Side-chain replacements in a minibinder designed against RsbS

Target, the bacterial RsbT antagonist protein RsbS: MDRIPILRMGEFLLVTIQVDMQDQMALRLQDDLTSKIEKTGAKGVLIDISALEMVDSFIGRMIANISGMSRILDAQTVVVGMQPAVAITLVELGLSLPGVKMALDVERGMNYLRSLYAEDAPDADAEPDDDEPAPGNRGPSTGKGSGHAGSEQW

Starting design, a helical minibinder of 77 residues: SGEFLEEFEDAQERIILLAIEIGDNDDPEDWPKYLRVASKLLEVLRDLYERAIEGGESEKIIRELEASIDFLEKQLQ

The predicted pose of the binder on its target:
């Protein structure tokens, strides 16, 4: 397991940070994540650190680097799954990681990202769920003199 | 016990939520709020810690309680 998987969840990406991550794994993750954001147009990245019992300056810099790169590509970063000791350490290190939101778990991180996406989208998306694929569509034949009329002679 | 574990997990979640709130906020005027929450949570954690020692809970649980108590005590200094 020398490469960290990047899972796609709709318009978002999920990565899980491993306990024994080394420098080369972190660099590969950054490259892989950059490529994946560019290829998929992902709008958000969730970083699950639930496997980490401790965080040091190396992990903090890796998260900051991922956040900075993702922001350049217009993707928001959320860190989730912090164990209590890790959350404490992040506060004590003074890391208000630029452009990074923290959330309790994946579900809350996803909800945060969706809320940002809904604000960026017109309200039209919030309105019909799936059952309004253009009721007007059903009717617009070629009403301008047509459509079925051309075929009705039909 | 089941009640202890539920209370323990709830308290640990509140530690994480407090840390998130502190990390998200740079406004010094919010600090009295954080201190009040930390003080109340510290009381809960100390009760859980005594119960964990008396009930023979795992060393992992006991160490997590100690770390959380230490964090809150530092905030309240």
């Amino acid at each position: 397991m020398d490469r960290i998987p990047i899972l796609r969840m709709g318009e978002f990406l999920l990565v899980t940070i491993q306990v024994d991550m080394q420098d080369q794994m972190a660099l590969r993750l950054q490259d892989d994540l950059t490529s994946k954001i560019e290829k998929t147009g992902a709008k958000g990245v969730l970083i699950d650190i639930s496997a980490l019992e401790m965080v040091d300056s190396f992990i903090g810099r890796m998260i900051a680097n991922i956040s900075g790169m993702s922001r350049i590509l217009d993707a928001q970063t959320v860190v989730v799954g912090m164990q209590p000791a890790v959350a404490i350490t992040l506060v004590e290190l003074g890391l208000s990681l630029p452009g990074v939101k923290m959330a309790l778990d994946v579900e809350r991180g996803m909800n945060y990202l969706r809320s940002l996406y809904a604000e960026d989208a017109p309200d039209a998306d919030a309105e019909p769920d799936d059952d309004e694929p253009a009721p007007g569509n059903r009717g617009p034949s070629t009403g301008k003199g047509s459509g079925h009329a051309g075929s009705e002679q039909w | 016990s089941g009640e202890f574990l539920e209370e323990f997990e709830d308290a640990q979640e509140r530690i994480i939520l407090l840390a998130i709130e502190i990390g998200d906020n740079d406004d010094p005027e919010d600090w009295p709020k954080y201190l009040r929450v930390a003080s109340k949570l510290l009381e809960v954690l100390r009760d859980l810690y005594e119960r964990a020692i008396e009930g023979g809970e795992s060393e992992k649980i006991i160490r997590e309680l100690e770390a959380s108590i230490d964090f809150l005590e530092k905030q309240l200094q």

The site on RsbS comprised a loop bearing Met82 and Gln83, a helix bearing Pro84, Ala87, Ile88, Leu90, Val91 and Glu92, and the stretch from Val100 to Leu104, which includes a short strand. Target Arg108, Ser141 and Gly143 also lay at the site. All structures and outcomes below came from computation, and none from an assay. Each variant was made from the best design so far, called the baseline, and compared with it. The starting design could not be placed reliably on the target.

Replacing Ile16 with Glu, in the binder's first helix, was predicted to diminish binding. The change put a negative charge where a hydrophobic side chain had been, but neither design had a dependable pose, so no contacts could explain the result. Ile16 was kept.

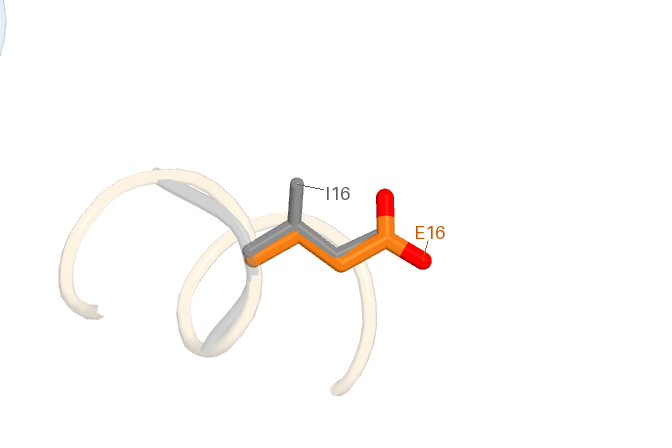
Binder Ile16 to Glu, with the old binder laid onto the new pose, the old side chain gray and the new one orange; target residues, blue in the close-ups, are here too distant to be drawn. Here and below, any dashes link polar atoms that lie close in one sampled model; only those that persist from model to model count as bonds in the text.

Ile15 to Leu, one position earlier, was predicted to boost binding. The binder now took up a defined position, with Leu15 resting against target Ile88. The two side chains are equal in size, but leucine branches farther from the backbone and is more at home in a helix, and either property may have helped. This variant became the baseline.

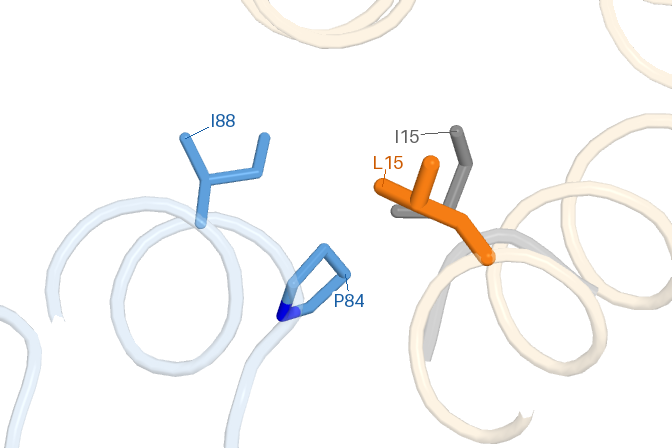
Binder Ile15 to Leu, with target Pro84 and Ile88.

In the second helix, Lys33 to Arg left predicted affinity about the same. Neither side chain made a lasting contact with the target, and the positive charge was conserved. Elsewhere, binder Ile16 lost its contact with target Met82 at no evident cost. The replacement was not adopted.

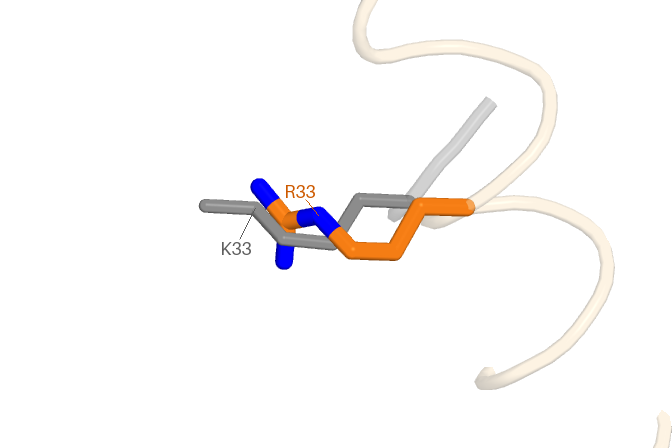
Binder Lys33 to Arg, with no target residue near enough to be drawn.

Ser68 to Gln, in the third helix, gave a predicted gain. Ser68 had only grazed target Ile88, whereas the longer glutamine brushed both Ile88 and Pro84. Such light contacts explain little, and glutamine's greater preference for helices may also have contributed. Gln68 joined Leu15 in the baseline.

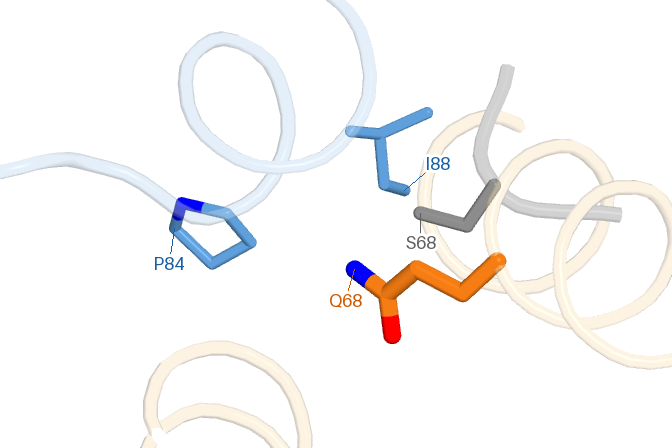
Binder Ser68 to Gln, with target Pro84 and Ile88.

The variant carrying Ile16 to Phe was predicted to bind far worse. In the baseline, Ile16 nestled among target Gln83, Pro84 and Leu104, but with phenylalanine the binder could no longer be placed with confidence. Hydrophobic character alone was evidently insufficient, and the larger, rigid ring may not have fitted the space. Ile16 was again retained.

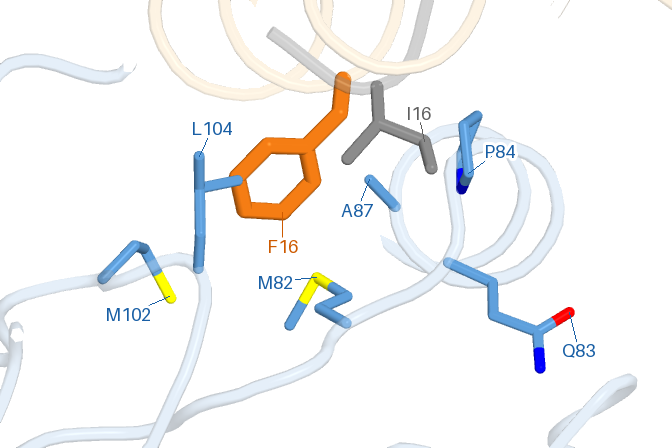
Binder Ile16 to Phe, with target Met82, Gln83, Pro84, Ala87, Met102 and Leu104.

Lys74 to Arg, in the third helix, was predicted to be tolerated, with no clear gain or loss. Lys74 formed a salt bridge with target Glu92, and arginine did the same. Either positive side chain seemed able to partner this carboxylate, and the baseline kept its lysine.

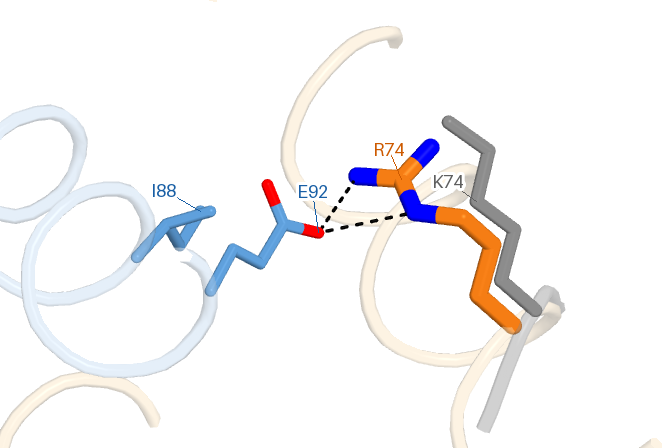
Binder Lys74 to Arg, with target Ile88 and Glu92.

Changing Phe71 to Pro in the same helix caused a large predicted loss. The phenylalanine ring had lain across target Ile88, Val91 and Glu92, and the variant had no reliable pose. Proline removes that broad packing surface and also lacks the amide hydrogen needed for helical hydrogen bonding, so lost contact and a distorted helix were both plausible causes. Phe71 stayed.

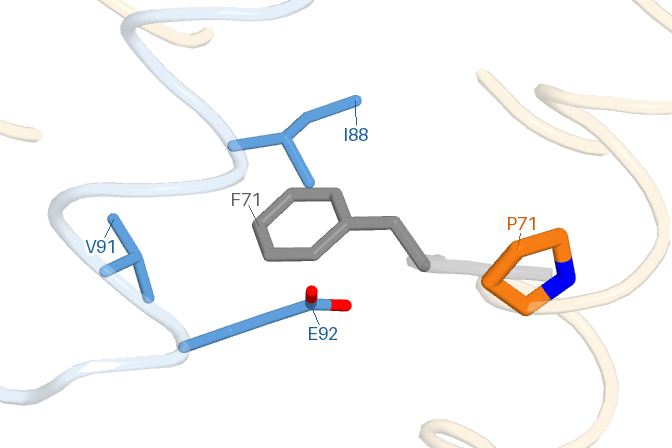
Binder Phe71 to Pro, laid onto the earlier design's pose, with target Ile88, Val91 and Glu92.

With Ala19 to Glu, in the first helix, predicted affinity decreased sharply. The methyl group of Ala19 had sat against target Ala87, and after the replacement no well-defined complex emerged. Contact between alanines implies that the helices approach closely, probably leaving little room for a long side chain and little water for a charged one. The variant was set aside.

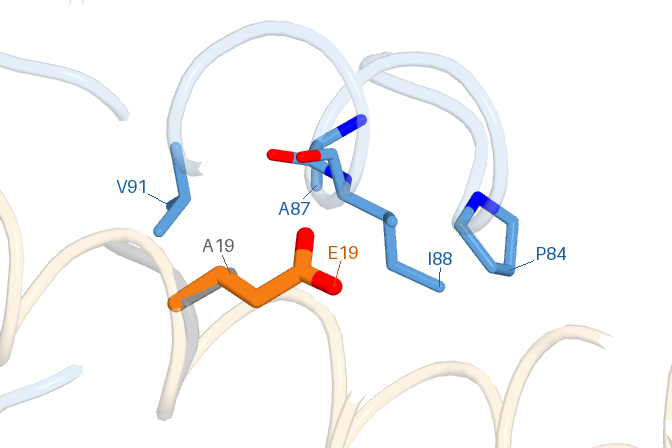
Binder Ala19 to Glu, laid onto the earlier design's pose, with target Pro84, Ala87, Ile88 and Val91.

Leu15 to Asn, Leu17 to Met and Glu21 to Asp, made together in the first helix, were predicted to be severely damaging. Beforehand, Leu15 had packed against target Pro84 and Ile88, Leu17 had skimmed target Leu104, and Glu21 had made no consistent contact. Afterward, the binder's placement was uncertain. A polar asparagine facing a nonpolar patch was a likely contributor, although the replacements were not tested separately. None was retained.

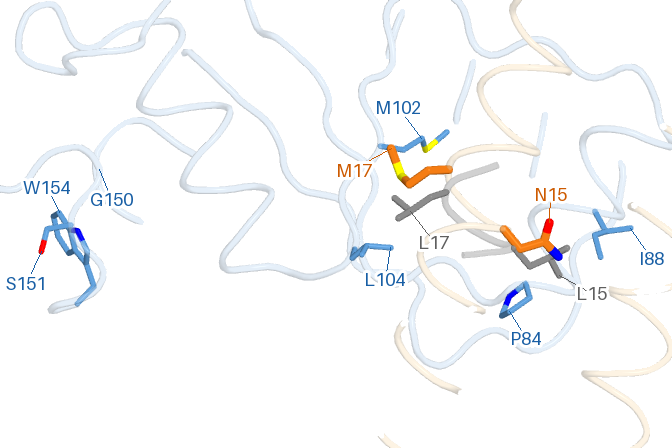
Binder Leu17 to Met and Leu15 to Asn, with target residues including Pro84, Ile88, Met102 and Leu104.

A variant combining Gln12 to His, Leu18 to Tyr and Asp24 to Asn, all in the first helix, was predicted to bind worse. His12 lay against target Pro84, as Gln12 had, and position 18 had no stable target contact with either side chain. Asn24 reached target Lys101, whereas Asp24 had lacked a regular partner. These contacts did not account for the loss, and the baseline was unchanged.

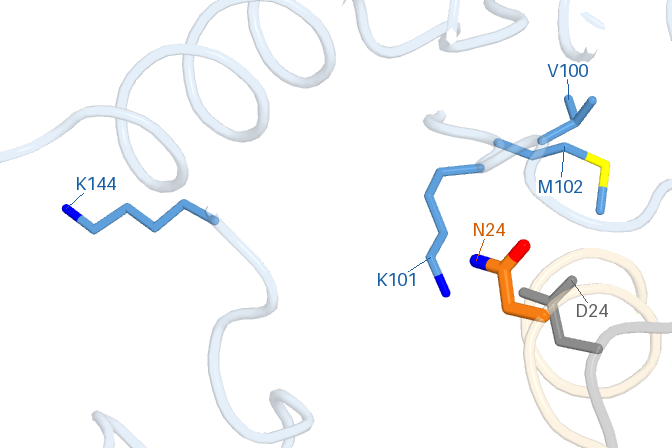
Binder Asp24 to Asn, with target Val100, Lys101, Met102 and Lys144.

Gln12 to Leu was predicted to diminish binding greatly. Gln12 had rested on target Pro84, and with leucine the binder lost its defined pose. A nonpolar side chain might seem a natural neighbor for proline, so the contact offered no clear explanation. Glutamine's polar tip or its slimmer shape may have mattered, and it remained in the baseline.

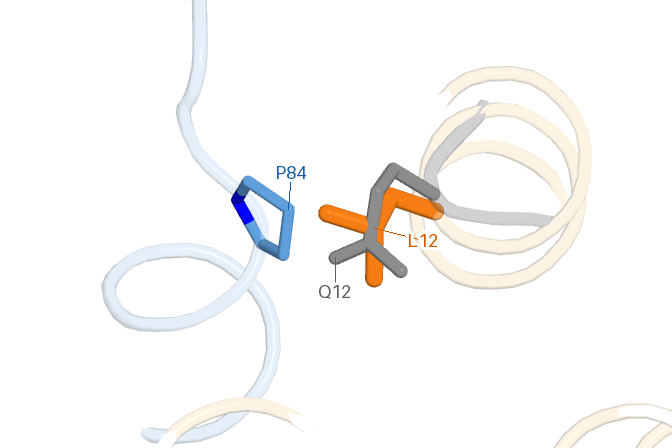
Binder Gln12 to Leu, laid onto the earlier design's pose, with target Pro84.

When Asp24 to Asn was made alone, predicted affinity increased. Unlike the aspartate, which had no persistent contact, Asn24 packed against target Lys101 and Met102. Its backbone formed a hydrogen bond with Lys101, and its side chain formed one with the backbone of Met102. The pose shifted, bringing binder Ile20 onto target Met82 and Leu104 and drawing binder Ile22 away from target Val91. An amide can donate hydrogen bonds where a carboxylate cannot, which may suit it to this strand. The result suggested that the earlier loss involving Asn24 arose from His12, Tyr18 or the combination. Asn24 was carried forward.

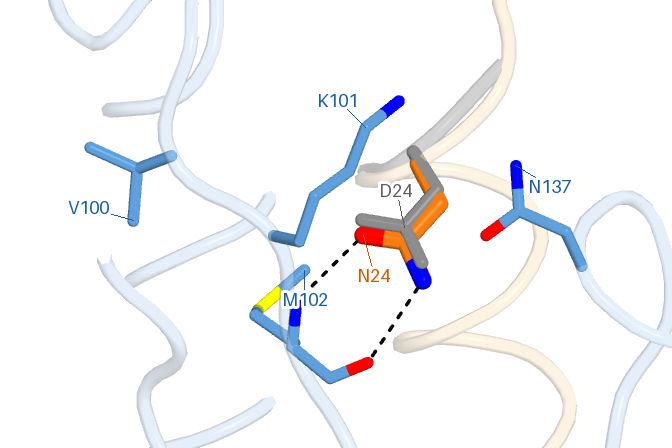
Binder Asp24 to Asn, with the old binder laid onto the new pose and target Val100, Lys101, Met102 and Asn137 drawn.

Gln12 to Ser, Arg14 to Gln and Leu17 to Phe, all in the first helix, together produced a predicted loss. The short Ser12 only grazed target Pro84, on which Gln12 had packed, and position 14 made no regular contact before or after. Phe17 kept leucine's contact with target Leu104 and added Met102. The binder also moved, and its Lys74 regained a salt bridge with target Glu92. Weaker packing at Pro84 or the altered pose may have outweighed the added contacts, but no single replacement could be blamed. All were discarded.

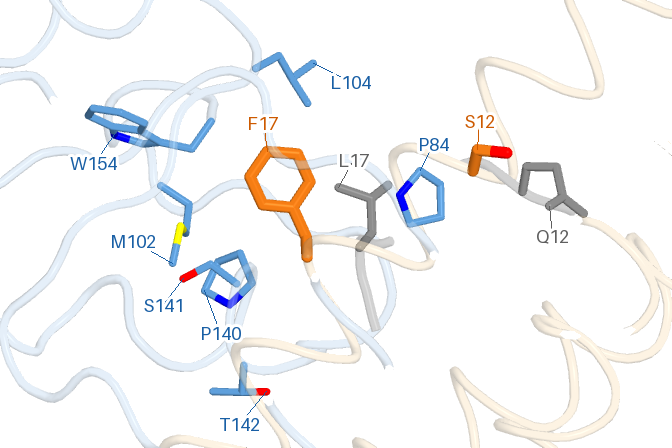
Binder Leu17 to Phe and Gln12 to Ser, with target residues including Pro84, Met102 and Leu104.

The combination of Gly23 to Leu, Val37 to Lys and Ala67 to Leu, one in each helix, was predicted to be advantageous. Gly23 had made only glancing contact with target Val91 and Met102, whereas Leu23 settled among Met82, Leu90, Val91 and Met102. Position 37 had no sustained contact in either design, and position 67 lightly touched target Ile88 in both. As the pose adjusted, binder Ile22 returned to target Val91, and binder Asn24 lost its backbone hydrogen bond to target Lys101. Leu23 filling a hydrophobic space was a plausible explanation, although no variant isolated it. All three replacements entered the baseline.

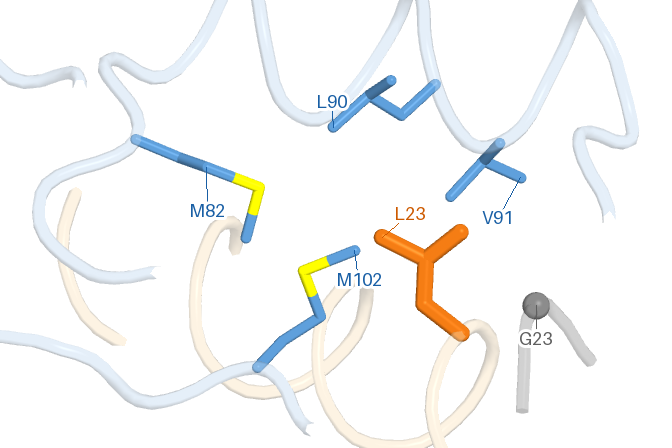
Binder Gly23 to Leu, with target Met82, Leu90, Val91 and Met102.

Ala19 to Tyr led to a steep decrease in predicted affinity. Alanine had packed only against target Ala87, while tyrosine also reached Ile88 and Val91. However, the binder shifted, separating its Leu15 from target Ile88 and its Ile20 from target Met82. Together with the glutamate result, this suggested that position 19 needed to be small, since a bulky residue could gain contacts of its own while displacing its neighbors. Ala19 was kept.

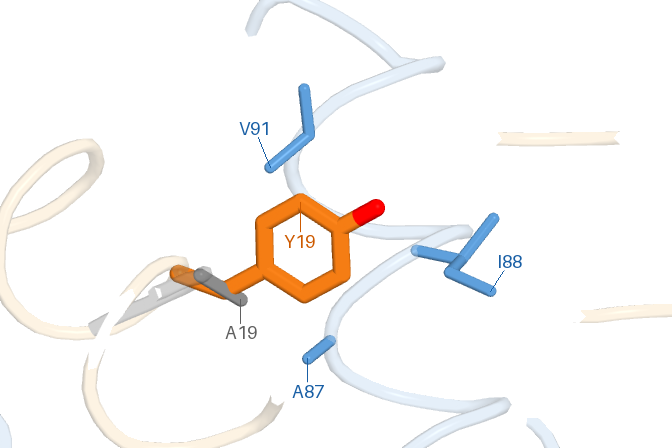
Binder Ala19 to Tyr, with target Ala87, Ile88 and Val91.

Asp26 to Pro, in the loop after the first helix, was predicted to be roughly neutral. Asp26 had brushed target Ser141 and Gly143, and proline made no lasting contact, which suggested that those light touches contributed little. The baseline retained Asp26.

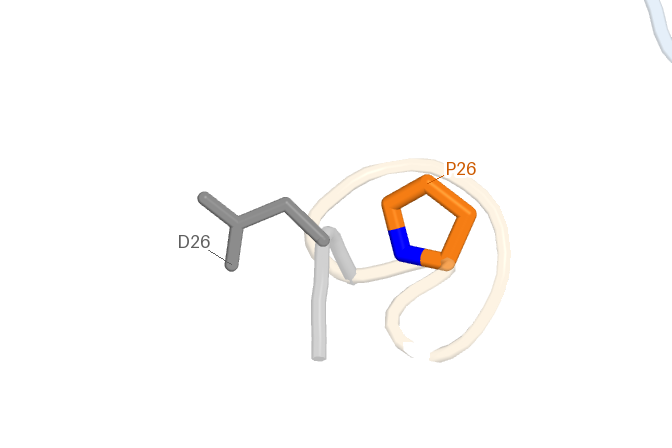
Binder Asp26 to Pro, with the old binder laid onto the new pose and no target residue near enough to be drawn.

The best design overall carried Ile15 to Leu, Gly23 to Leu, Asp24 to Asn, Val37 to Lys, Ala67 to Leu and Ser68 to Gln. It was predicted to bind far better than the starting design, and its interface was modelled with confidence.

Final design: SGEFLEEFEDAQERLILLAIEILNNDDPEDWPKYLRKASKLLEVLRDLYERAIEGGESEKIIRELELQIDFLEKQLQ

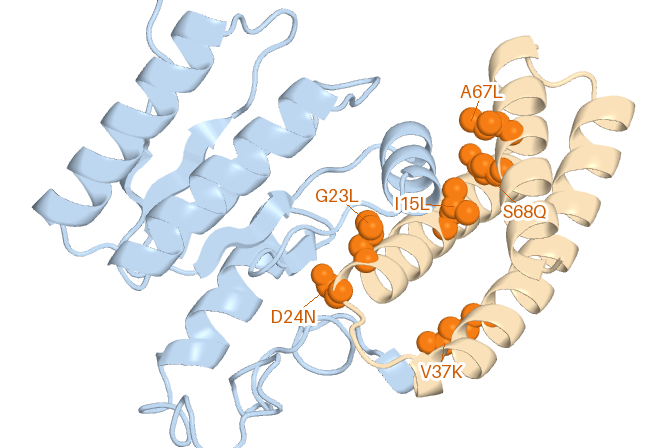
The whole final complex, with the target pale blue, the binder pale orange and the side chains that differ from the start as orange spheres.

Overall, the predictions favored a largely hydrophobic face on the binder's first helix. Leu15 covered target Pro84 and Ile88, Ile16 met target Gln83, Pro84 and Leu104, and a small Ala19 fitted against target Ala87. Binder Ile20 and Leu23 supplied aliphatic bulk around target Met82 and Met102, with Leu23 extending to Leu90 and Val91. Alongside them, binder Ile22 lay on target Val91, and binder Glu13 and Leu17 on target Leu104. At position 24, a neutral amide able to hydrogen bond to the backbone of target Met102 was preferred to a carboxylate. In the third helix, the predictions favored the ring of Phe71 over target Ile88, Val91 and Glu92, and glutamine rather than serine at position 68.

The predictions argued against glutamate or an aromatic ring at binder positions 16 and 19, proline at 71 and leucine at 12. Glutamine was the safest choice at 12, although it was not among the final contacts, and evidence against a polar residue at 15 came only from a combined variant. Extra contacts did not by themselves raise predicted affinity, and the favored designs appeared to be those whose side chains matched the space available on RsbS.